# Editing a nanobody against a Sphingomonas RusA family endonuclease

The target is a RusA family crossover junction endodeoxyribonuclease from Sphingomonas, possibly one domain of the full protein. Its site is mostly β-strand surface, with neighbouring loop and helix residues, and mixes hydrophobic, polar and charged side chains.

Target sequence: MAPESLLVTFMVPGIPVAKGRARATARGGVARMYTPAKTRAYEDLIRCSAARAMGDRRPVDGPVVVTVTAFLGMPKAMSKAKRALALDGLIKPVTRPDADNYAKAALDGCNAILFKDDSQIADLIVRKRYSDTPRLVITMEIEGDDQ

Starting nanobody: QVQLVESGGGLVQAGGSLRLSCAASGNDARYNLWGWYRQTPGSQRELVATIKRVRSSSAGNTNYVDSVKGRFTISGDNAKNTVYLQMSSLKPEDTAVYYCNLLPIDTVRHDISDYWGQGTQVTVSS

The two are predicted to dock like this:
């Protein structure tokens, strides 16, 4: 039971890494499927960040709202005028990786830490934004707060 | 657009105290993640402290980087739409430009994004 709102927000430092597709390799003439090491390492960082944010708290029960914001670095070729607009959120990333793949990495990293199962997520909000400080920001809120 | 104005920086001797302020305009989001970051030349901005605030509540959840725990306190004043960083027991290593950051967490407006102040210099002499 949560008669008061619970809001957990944390950041994962560094350039966000979206969930990658399983990749095949033909090393030694044998095709194998694997998750790229970069993706796995980033998900571990998400797990550590989530655990630190929860402290001694157990994963929450009931419906939650999860927000995932991927703050991405701007292309070097972007003009000064466009950089200013991007920092104000008026120009947004429209390139790969897709927003849902950032969400997938975040949810896989947070599962069994913030919430018991991602079936509990009643609302999922995912954003891609430009920033001079690349990072992933994850927020969980227990639904039924003081709107 | 949200505008952030930082103040309270300056020169102080080691062991001294400063209080930084950051006031926001144009932000009416119900939930806000406020942050103080600091940066030295040639380095990335690093997180110092955050506070999550609910517009209808005076309470907020705080987090601190280990190097400032026990010395710095982040707090907010919803009536003034302002957050503060009370810095005590300052060390020369705390010398940096301090930046205020605001992320409106529950807004549906897409033009509200990662907001930063201009920065305020804190210099701690030995």
């Amino acid at each position: 039971m949560a008669p008061e709102s619970l809001l957990v927000t944390f950041m994962v430092p560094g350039i966000p890494v979206a969930k990658g597709r399983a990749r095949a390799t033909a090393r030694g003439g044998v095709a194998r499927m694997y998750t790229p090491a970069k993706t796995r390492a980033y998900e571990d960082l998400i797990r550590c960040s989530a655990a630190r944010a929860m402290g001694d708290r157990r994963p929450v029960d009931g419906p939650v709202v999860v927000t995932v914001t991927a703050f991405l670095g701007m292309p070097k070729a972007m003009s000064k005028a466009k950089r200013a607009l991007a920092l104000d959120g008026l120009i947004k990333p429209v390139t790969r990786p897709d927003a849902d793949n950032y969400a997938k990495a975040a949810l896989d990293g947070c599962n069994a830490i913030l919430f018991k199962d991602d079936s509990q997520i009643a609302d999922l909000i995912v954003r891609k934004r430009y920033s001079d400080t690349p990072r992933l920001v994850i927020t969980m809120e227990i639904e039924g707060d003081d709107q | 657009q949200v505008q952030l104005v930082e103040s309270g920086g300056g020169l102080v001797q080691a062991g001294g105290s400063l209080r930084l302020s950051c006031a926001a305009s144009g932000n009416d989001a119900r939930y806000n993640l406020w942050g103080w970051y600091r940066q030295t030349p040639g380095s990335q901005r690093e997180l110092v402290a955050t506070i999550k605030r609910v517009r209808s509540s005076s309470a907020g959840n705080t987090n601190y980087v280990d190097s400032v725990k026990g010395r710095f306190t982040i707090s907010g004043d919803n009536a003034k739409n302002t957050v503060y960083l009370q810095m005590s027991s300052l060390k020369p290593e705390d010398t940096a430009v301090y930046y205020c950051n605001l992320l409106p967490i529950d807004t549906v407006r897409h033009d509200i994004s990662d907001y930063w102040g201009q920065g305020t210099q804190v210099t701690v002499s030995s």

All structures and outcomes are model predictions, and experiments might show something different. Numbering is sequential along each chain and follows no antibody scheme. Every edit is to the nanobody, and each mutant is compared with the parent, the best design so far.

## Leucine 33 to glycine and isoleucine 105 to tyrosine

The starting nanobody cannot be placed reliably on the target, so Leu33 in CDR1 and Ile105 in CDR3 have no assignable partners. The pair of edits is predicted to weaken binding. The mutant's placement is also uncertain, leaving no contacts to explain the result.

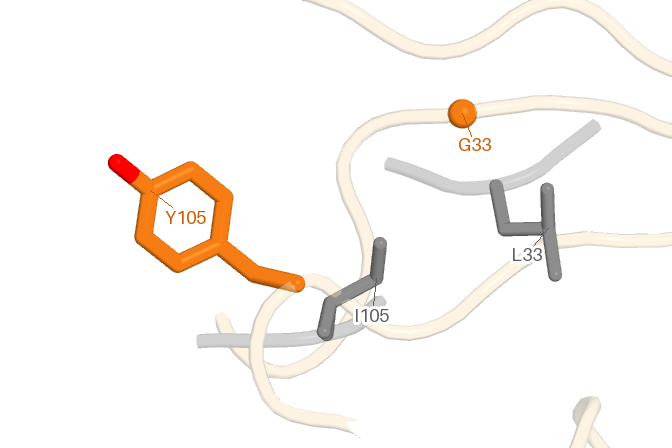
Leucine 33 to glycine and isoleucine 105 to tyrosine, with the old binder laid onto the new pose; close-ups show old side chains gray, new ones orange and target residues blue, though none is near enough here. Throughout, dashed lines are the polar contacts of just the one model drawn; only those that persist from model to model count as bonds in the text.

## Proline 104 to alanine, valine 108 to glutamate and isoleucine 112 to valine

These CDR3 residues likewise have no known partners. Together, the edits are predicted to strengthen binding greatly, and the mutant becomes the parent. A well-defined pose appears, with Val112 against target Val137, while Ala104 and Glu108 make no lasting contact. Removing proline may free the loop to fit the strands, but no edit can be credited individually.

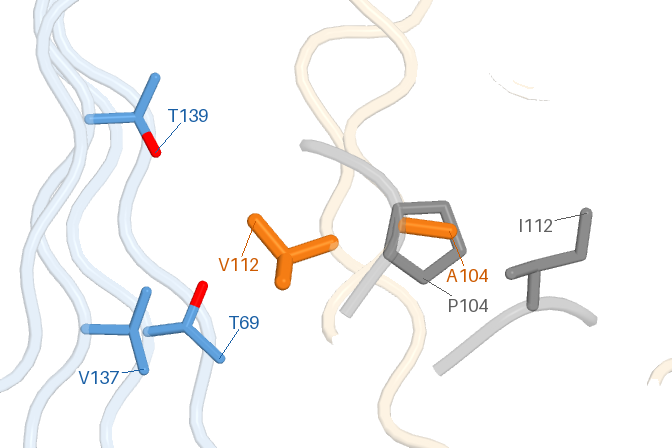
Isoleucine 112 to valine and proline 104 to alanine near target Thr69, Val137 and Thr139, with the old binder laid onto the new pose.

## Tyrosine 31 to threonine and leucine 33 to asparagine

In CDR1, Tyr31 rests on target Leu7 and Leu33 on target Thr9. Predicted binding weakens sharply, and the pose becomes uncertain. Smaller, polar side chains probably cover this strand poorly, although either edit could be responsible.

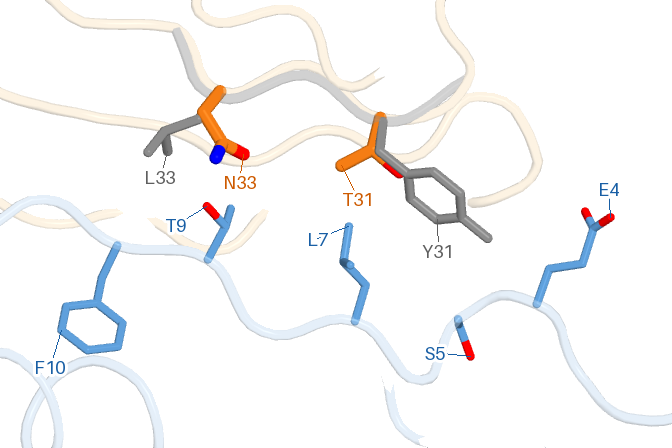
Tyrosine 31 to threonine and leucine 33 to asparagine, laid onto the parent's pose near target Leu7, Thr9 and Phe10.

## Leucine 33 to phenylalanine and threonine 107 to isoleucine

Leu33 contacts target Thr9, and Thr107 in CDR3 lies against target Glu141. Predicted binding is essentially unchanged, so the parent stays. Phe33 keeps the Thr9 contact. Ile107 touches Glu141 and also target Leu7, which nanobody Ile105 releases, suggesting an exchange of hydrophobic contacts without net gain.

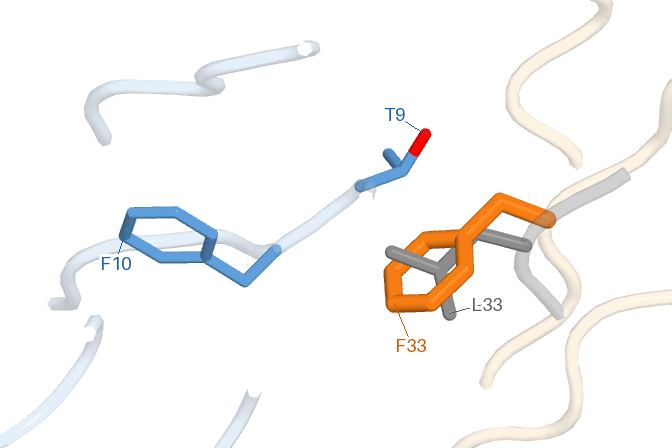
Leucine 33 to phenylalanine beside target Thr9 and Phe10.

## Leucine 103 to phenylalanine and threonine 107 to tyrosine

Leu103 in CDR3 sits against target Phe71 and Val137, and Thr107 against target Glu141. The two aromatic replacements are predicted to weaken binding severely. No dependable pose remains, perhaps because one or both rings crowd the interface.

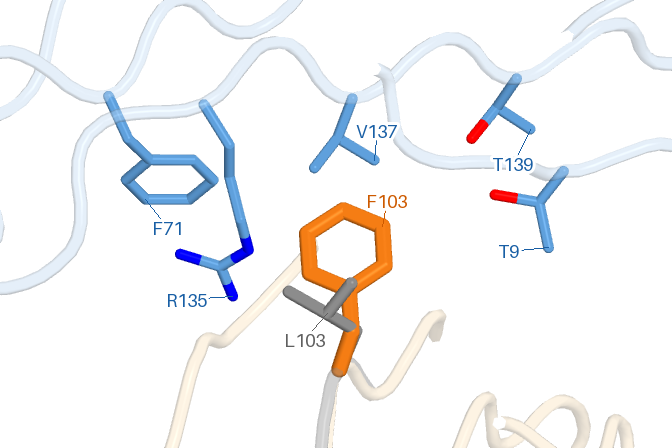
Leucine 103 to phenylalanine, laid onto the parent's pose near target Phe71, Arg135 and Val137.

## Threonine 107 to valine

This edit swaps a hydroxyl for a methyl group in the residue touching target Glu141. It makes little difference to predicted binding and is not kept. Val107 touches Glu141 and takes over target Leu7 from nanobody Ile105, much as isoleucine does. The hydroxyl appears dispensable.

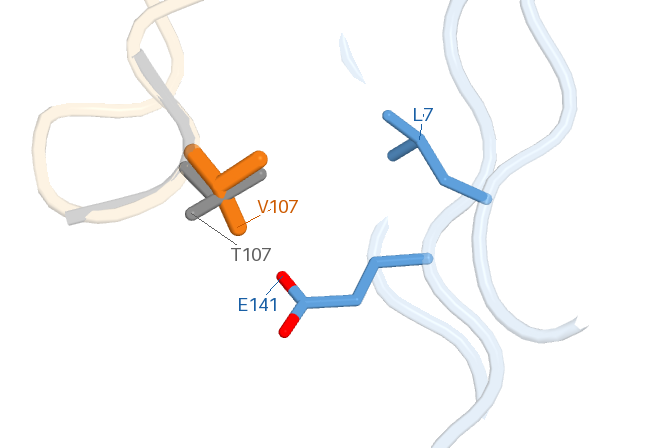
Threonine 107 to valine beside target Leu7 and Glu141.

## Arginine 30 to aspartate and aspartate 114 to tyrosine

Arg30 in CDR1 has no persistent partner, whereas Asp114 in CDR3 lies against target Phe71 and forms a salt bridge with target Arg135. A large weakening of binding is predicted, and the pose is no longer reliable. Loss of the salt bridge is a plausible cause, though the charge reversal at position 30 may contribute.

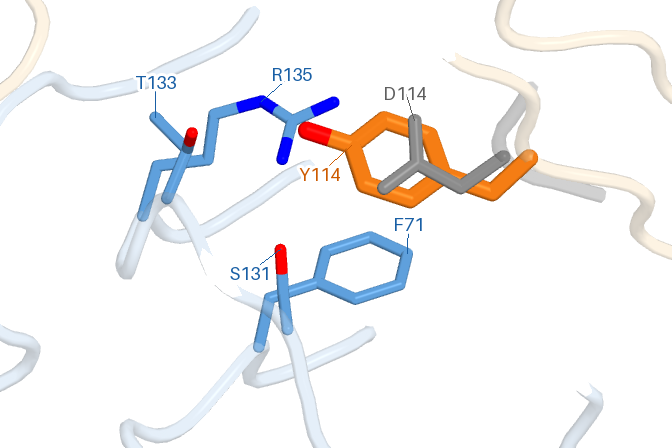
Aspartate 114 to tyrosine, laid onto the parent's pose near target Phe71 and Arg135.

## Aspartate 111 to leucine and valine 112 to isoleucine

In CDR3, Asp111 forms a salt bridge with target Arg127, and Val112 touches target Val137. The mutant is predicted to bind about as well as the parent, which is retained. Leu111 only grazes Arg127, while Ile112 keeps the Val137 contact. Nanobody Leu33 gains target Phe10, and nanobody His110 loses target Val65. This salt bridge seems expendable, unless the other changes compensate.

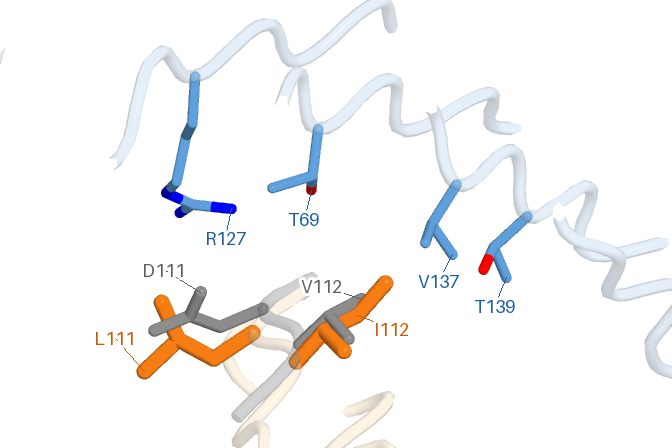
Aspartate 111 to leucine and valine 112 to isoleucine beside target Arg127 and Val137.

## Aspartate 114 to alanine

This single edit removes the carboxylate that pairs with target Arg135, next to target Phe71. It is predicted to weaken binding greatly, and the nanobody loses its defined placement. Asp114 therefore matters in its own right, probably through its charge, although alanine also removes bulk.

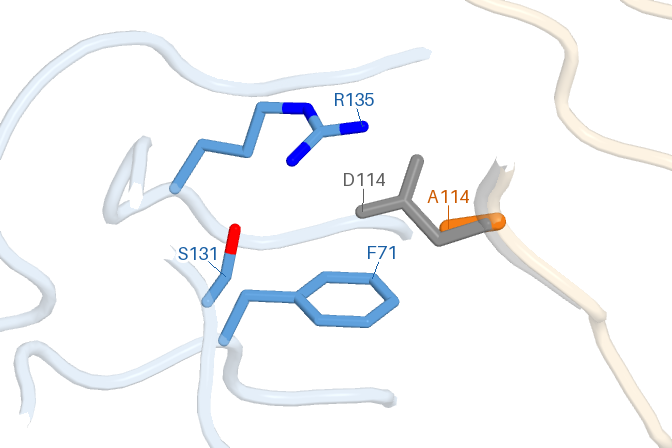
Aspartate 114 to alanine, laid onto the parent's pose near target Phe71 and Arg135.

## Aspartate 114 to isoleucine

A branched hydrophobic residue now replaces the aspartate that contacts target Phe71 and Arg135. Again, predicted binding is far weaker and the pose uncertain. Small, branched and aromatic replacements all lack the negative charge, which points to the salt bridge as the requirement.

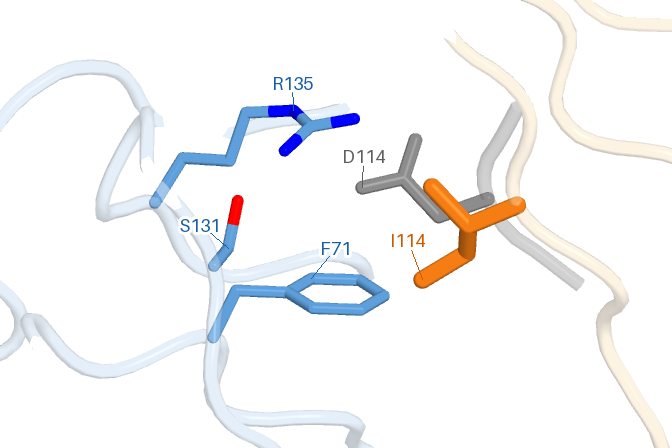
Aspartate 114 to isoleucine, laid onto the parent's pose near target Phe71 and Arg135.

## Lysine 52 to tyrosine and threonine 107 to valine

Lys52 in CDR2 hydrogen-bonds to the backbone of target Leu7, and Thr107 touches target Glu141. The combination is predicted to strengthen binding substantially, and both edits pass into the new parent.

Tyr52 keeps the hydrogen bond and adds contact with target Thr9, while Val107 just brushes target Leu7 and Glu141. Nanobody Leu33 gains target Phe10, and framework Leu47 gains target Met11 and Pro13. Because the valine edit alone is neutral, tyrosine probably drives the gain, its ring covering the strand while it still bonds to the backbone.

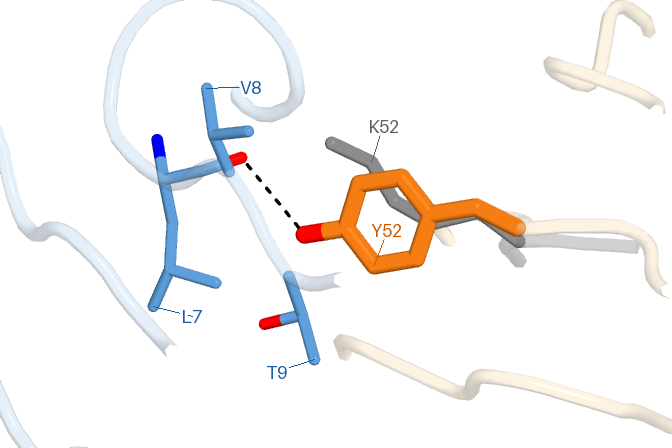
Lysine 52 to tyrosine beside target Leu7, Val8 and Thr9.

## Tyrosine 31 to tryptophan and leucine 103 to phenylalanine

Tyr31 now contacts target Leu7 and hydrogen-bonds to the backbone of target Pro3; Leu103 contacts target Phe71 and Val137. Binding is predicted to weaken markedly.

The larger rings keep the hydrophobic partners, but the Pro3 bond disappears. Nanobody Tyr37 and Asn101 lose hydrogen bonds to target Arg135, Tyr37 replaces Leu47 against target Met11, and nanobody Val112 reaches target Arg127. Extra bulk may disturb the fit. Phe103 features in both this and an earlier weakened mutant, but never alone.

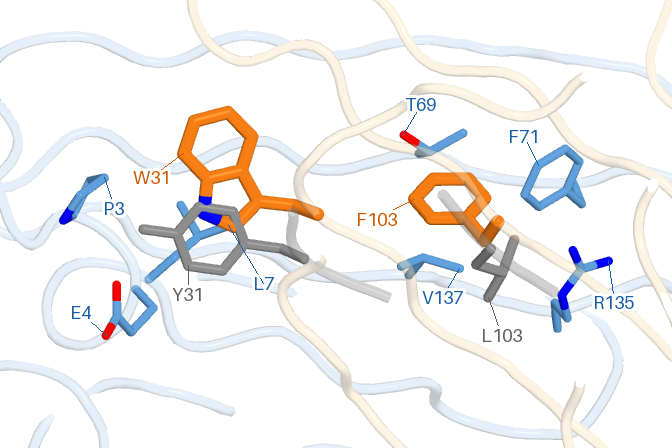
Tyrosine 31 to tryptophan and leucine 103 to phenylalanine near target Pro3, Leu7, Phe71 and Val137.

## Threonine 50 to valine and aspartate 111 to phenylalanine

Thr50 in CDR2 lightly touches target Met11, and Asp111 pairs with target Arg127. The model predicts much weaker binding.

Val50 and nanobody Tyr37 settle against Met11, but Phe111 hardly reaches Arg127. Nanobody Tyr52 loses its hydrogen bond to target Leu7, and nanobody Tyr37 and Asn101 lose theirs to target Arg135. Since an earlier mutant tolerates Leu111, the missing salt bridge is an incomplete explanation; the wider loss of hydrogen bonds may matter more.

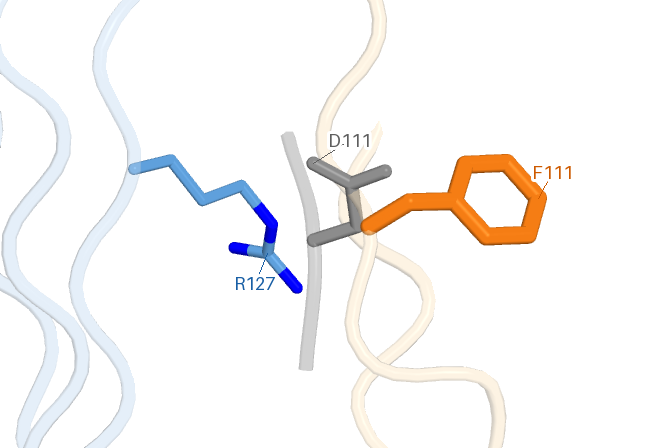
Aspartate 111 to phenylalanine beside target Arg127.

## Arginine 53 to methionine

Arg53 in CDR2 has no stable contact with the target. Replacing it is predicted to strengthen binding, and the mutant becomes the parent. Met53 has no partner either, and nanobody Tyr37 loses its hydrogen bond to target Arg135, so that bond appears nonessential. The contacts do not explain the gain.

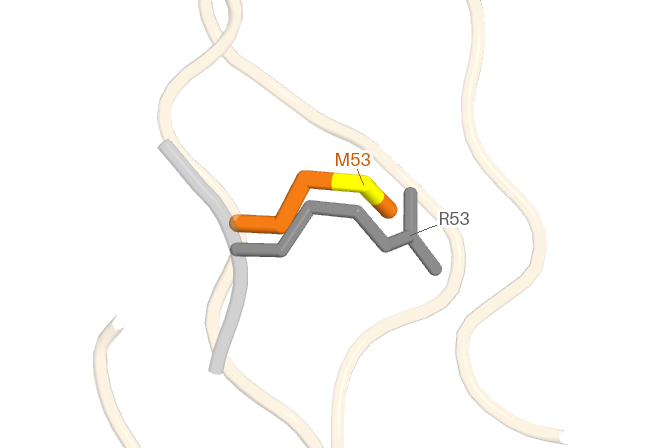
Arginine 53 to methionine, with no target residue near enough to draw.

## Valine 107 to histidine

Val107 sits at the fringe of target Leu7 and Glu141. With histidine here, predicted binding weakens greatly.

The pose shifts, bringing nanobody His107 and Tyr31 against target Ala2, and nanobody Tyr37 and Thr50 against target Met11 and Thr9, respectively. Tyr31 leaves target Leu7, Tyr37 leaves target Thr133, and nanobody Leu33 leaves target Phe10. Threonine, valine and isoleucine all fit position 107, so a ring may be the wrong shape, consistent with the Tyr107 mutant.

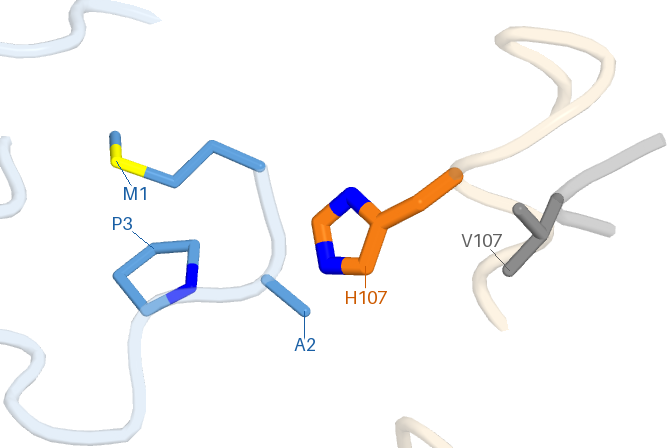
Valine 107 to histidine near target Met1, Ala2 and Pro3, with the old binder laid onto the new pose.

## The final design

The best design is the Met53 mutant, which also carries Tyr52, Ala104, Val107, Glu108 and Val112. It is predicted to bind far more strongly than the starting nanobody, with a confidently modelled interface.

Final sequence: QVQLVESGGGLVQAGGSLRLSCAASGNDARYNLWGWYRQTPGSQRELVATIYMVRSSSAGNTNYVDSVKGRFTISGDNAKNTVYLQMSSLKPEDTAVYYCNLLAIDVERHDVSDYWGQGTQVTVSS

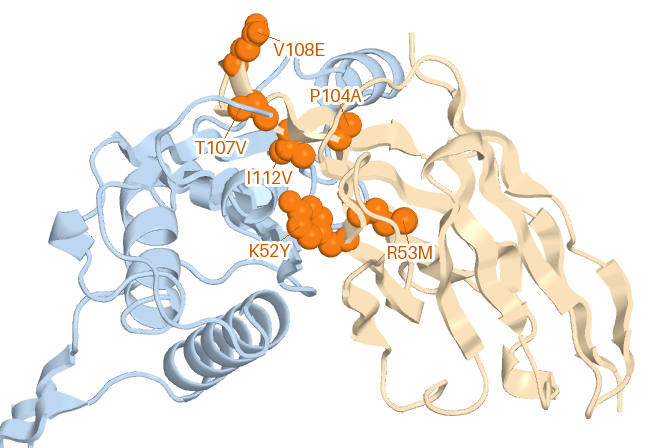
The final complex, with the target pale blue, the binder pale orange and side chains that differ from the start as orange spheres.

## What this target wants from a binder

The predictions favor hydrophobic cover across the target's strands. Nanobody Tyr31 and Ile105 cover target Leu7, nanobody Leu33 and Leu47 share target Met11, and nanobody Leu103 and Val112 meet target Phe71. At nanobody position 52, they favor tyrosine, which spans target Val8 and Thr9 while bonding to the Leu7 backbone.

The clearest requirement is nanobody Asp114, whose negative charge faces target Arg135. The salt bridge from nanobody Asp111 to target Arg127 seems less important. Other polar contacts are never edited directly: nanobody Asn101 bonds to target Arg135, nanobody Arg109 and His110 use their backbones to bond to target Arg127, and nanobody Asn61 and Asn63 reach the target helix at Arg52.

In the nanobody, the predictions favor keeping Ala104, Glu108 and Val112 together, methionine over arginine at 53, and a compact, branched residue at 107. They argue against uncharged residues at 114 and rings at 107. Less certainly, because the edits come in pairs, they also argue against enlarging Leu103, shrinking Tyr31 and Leu33, or combining Val50 with Phe111.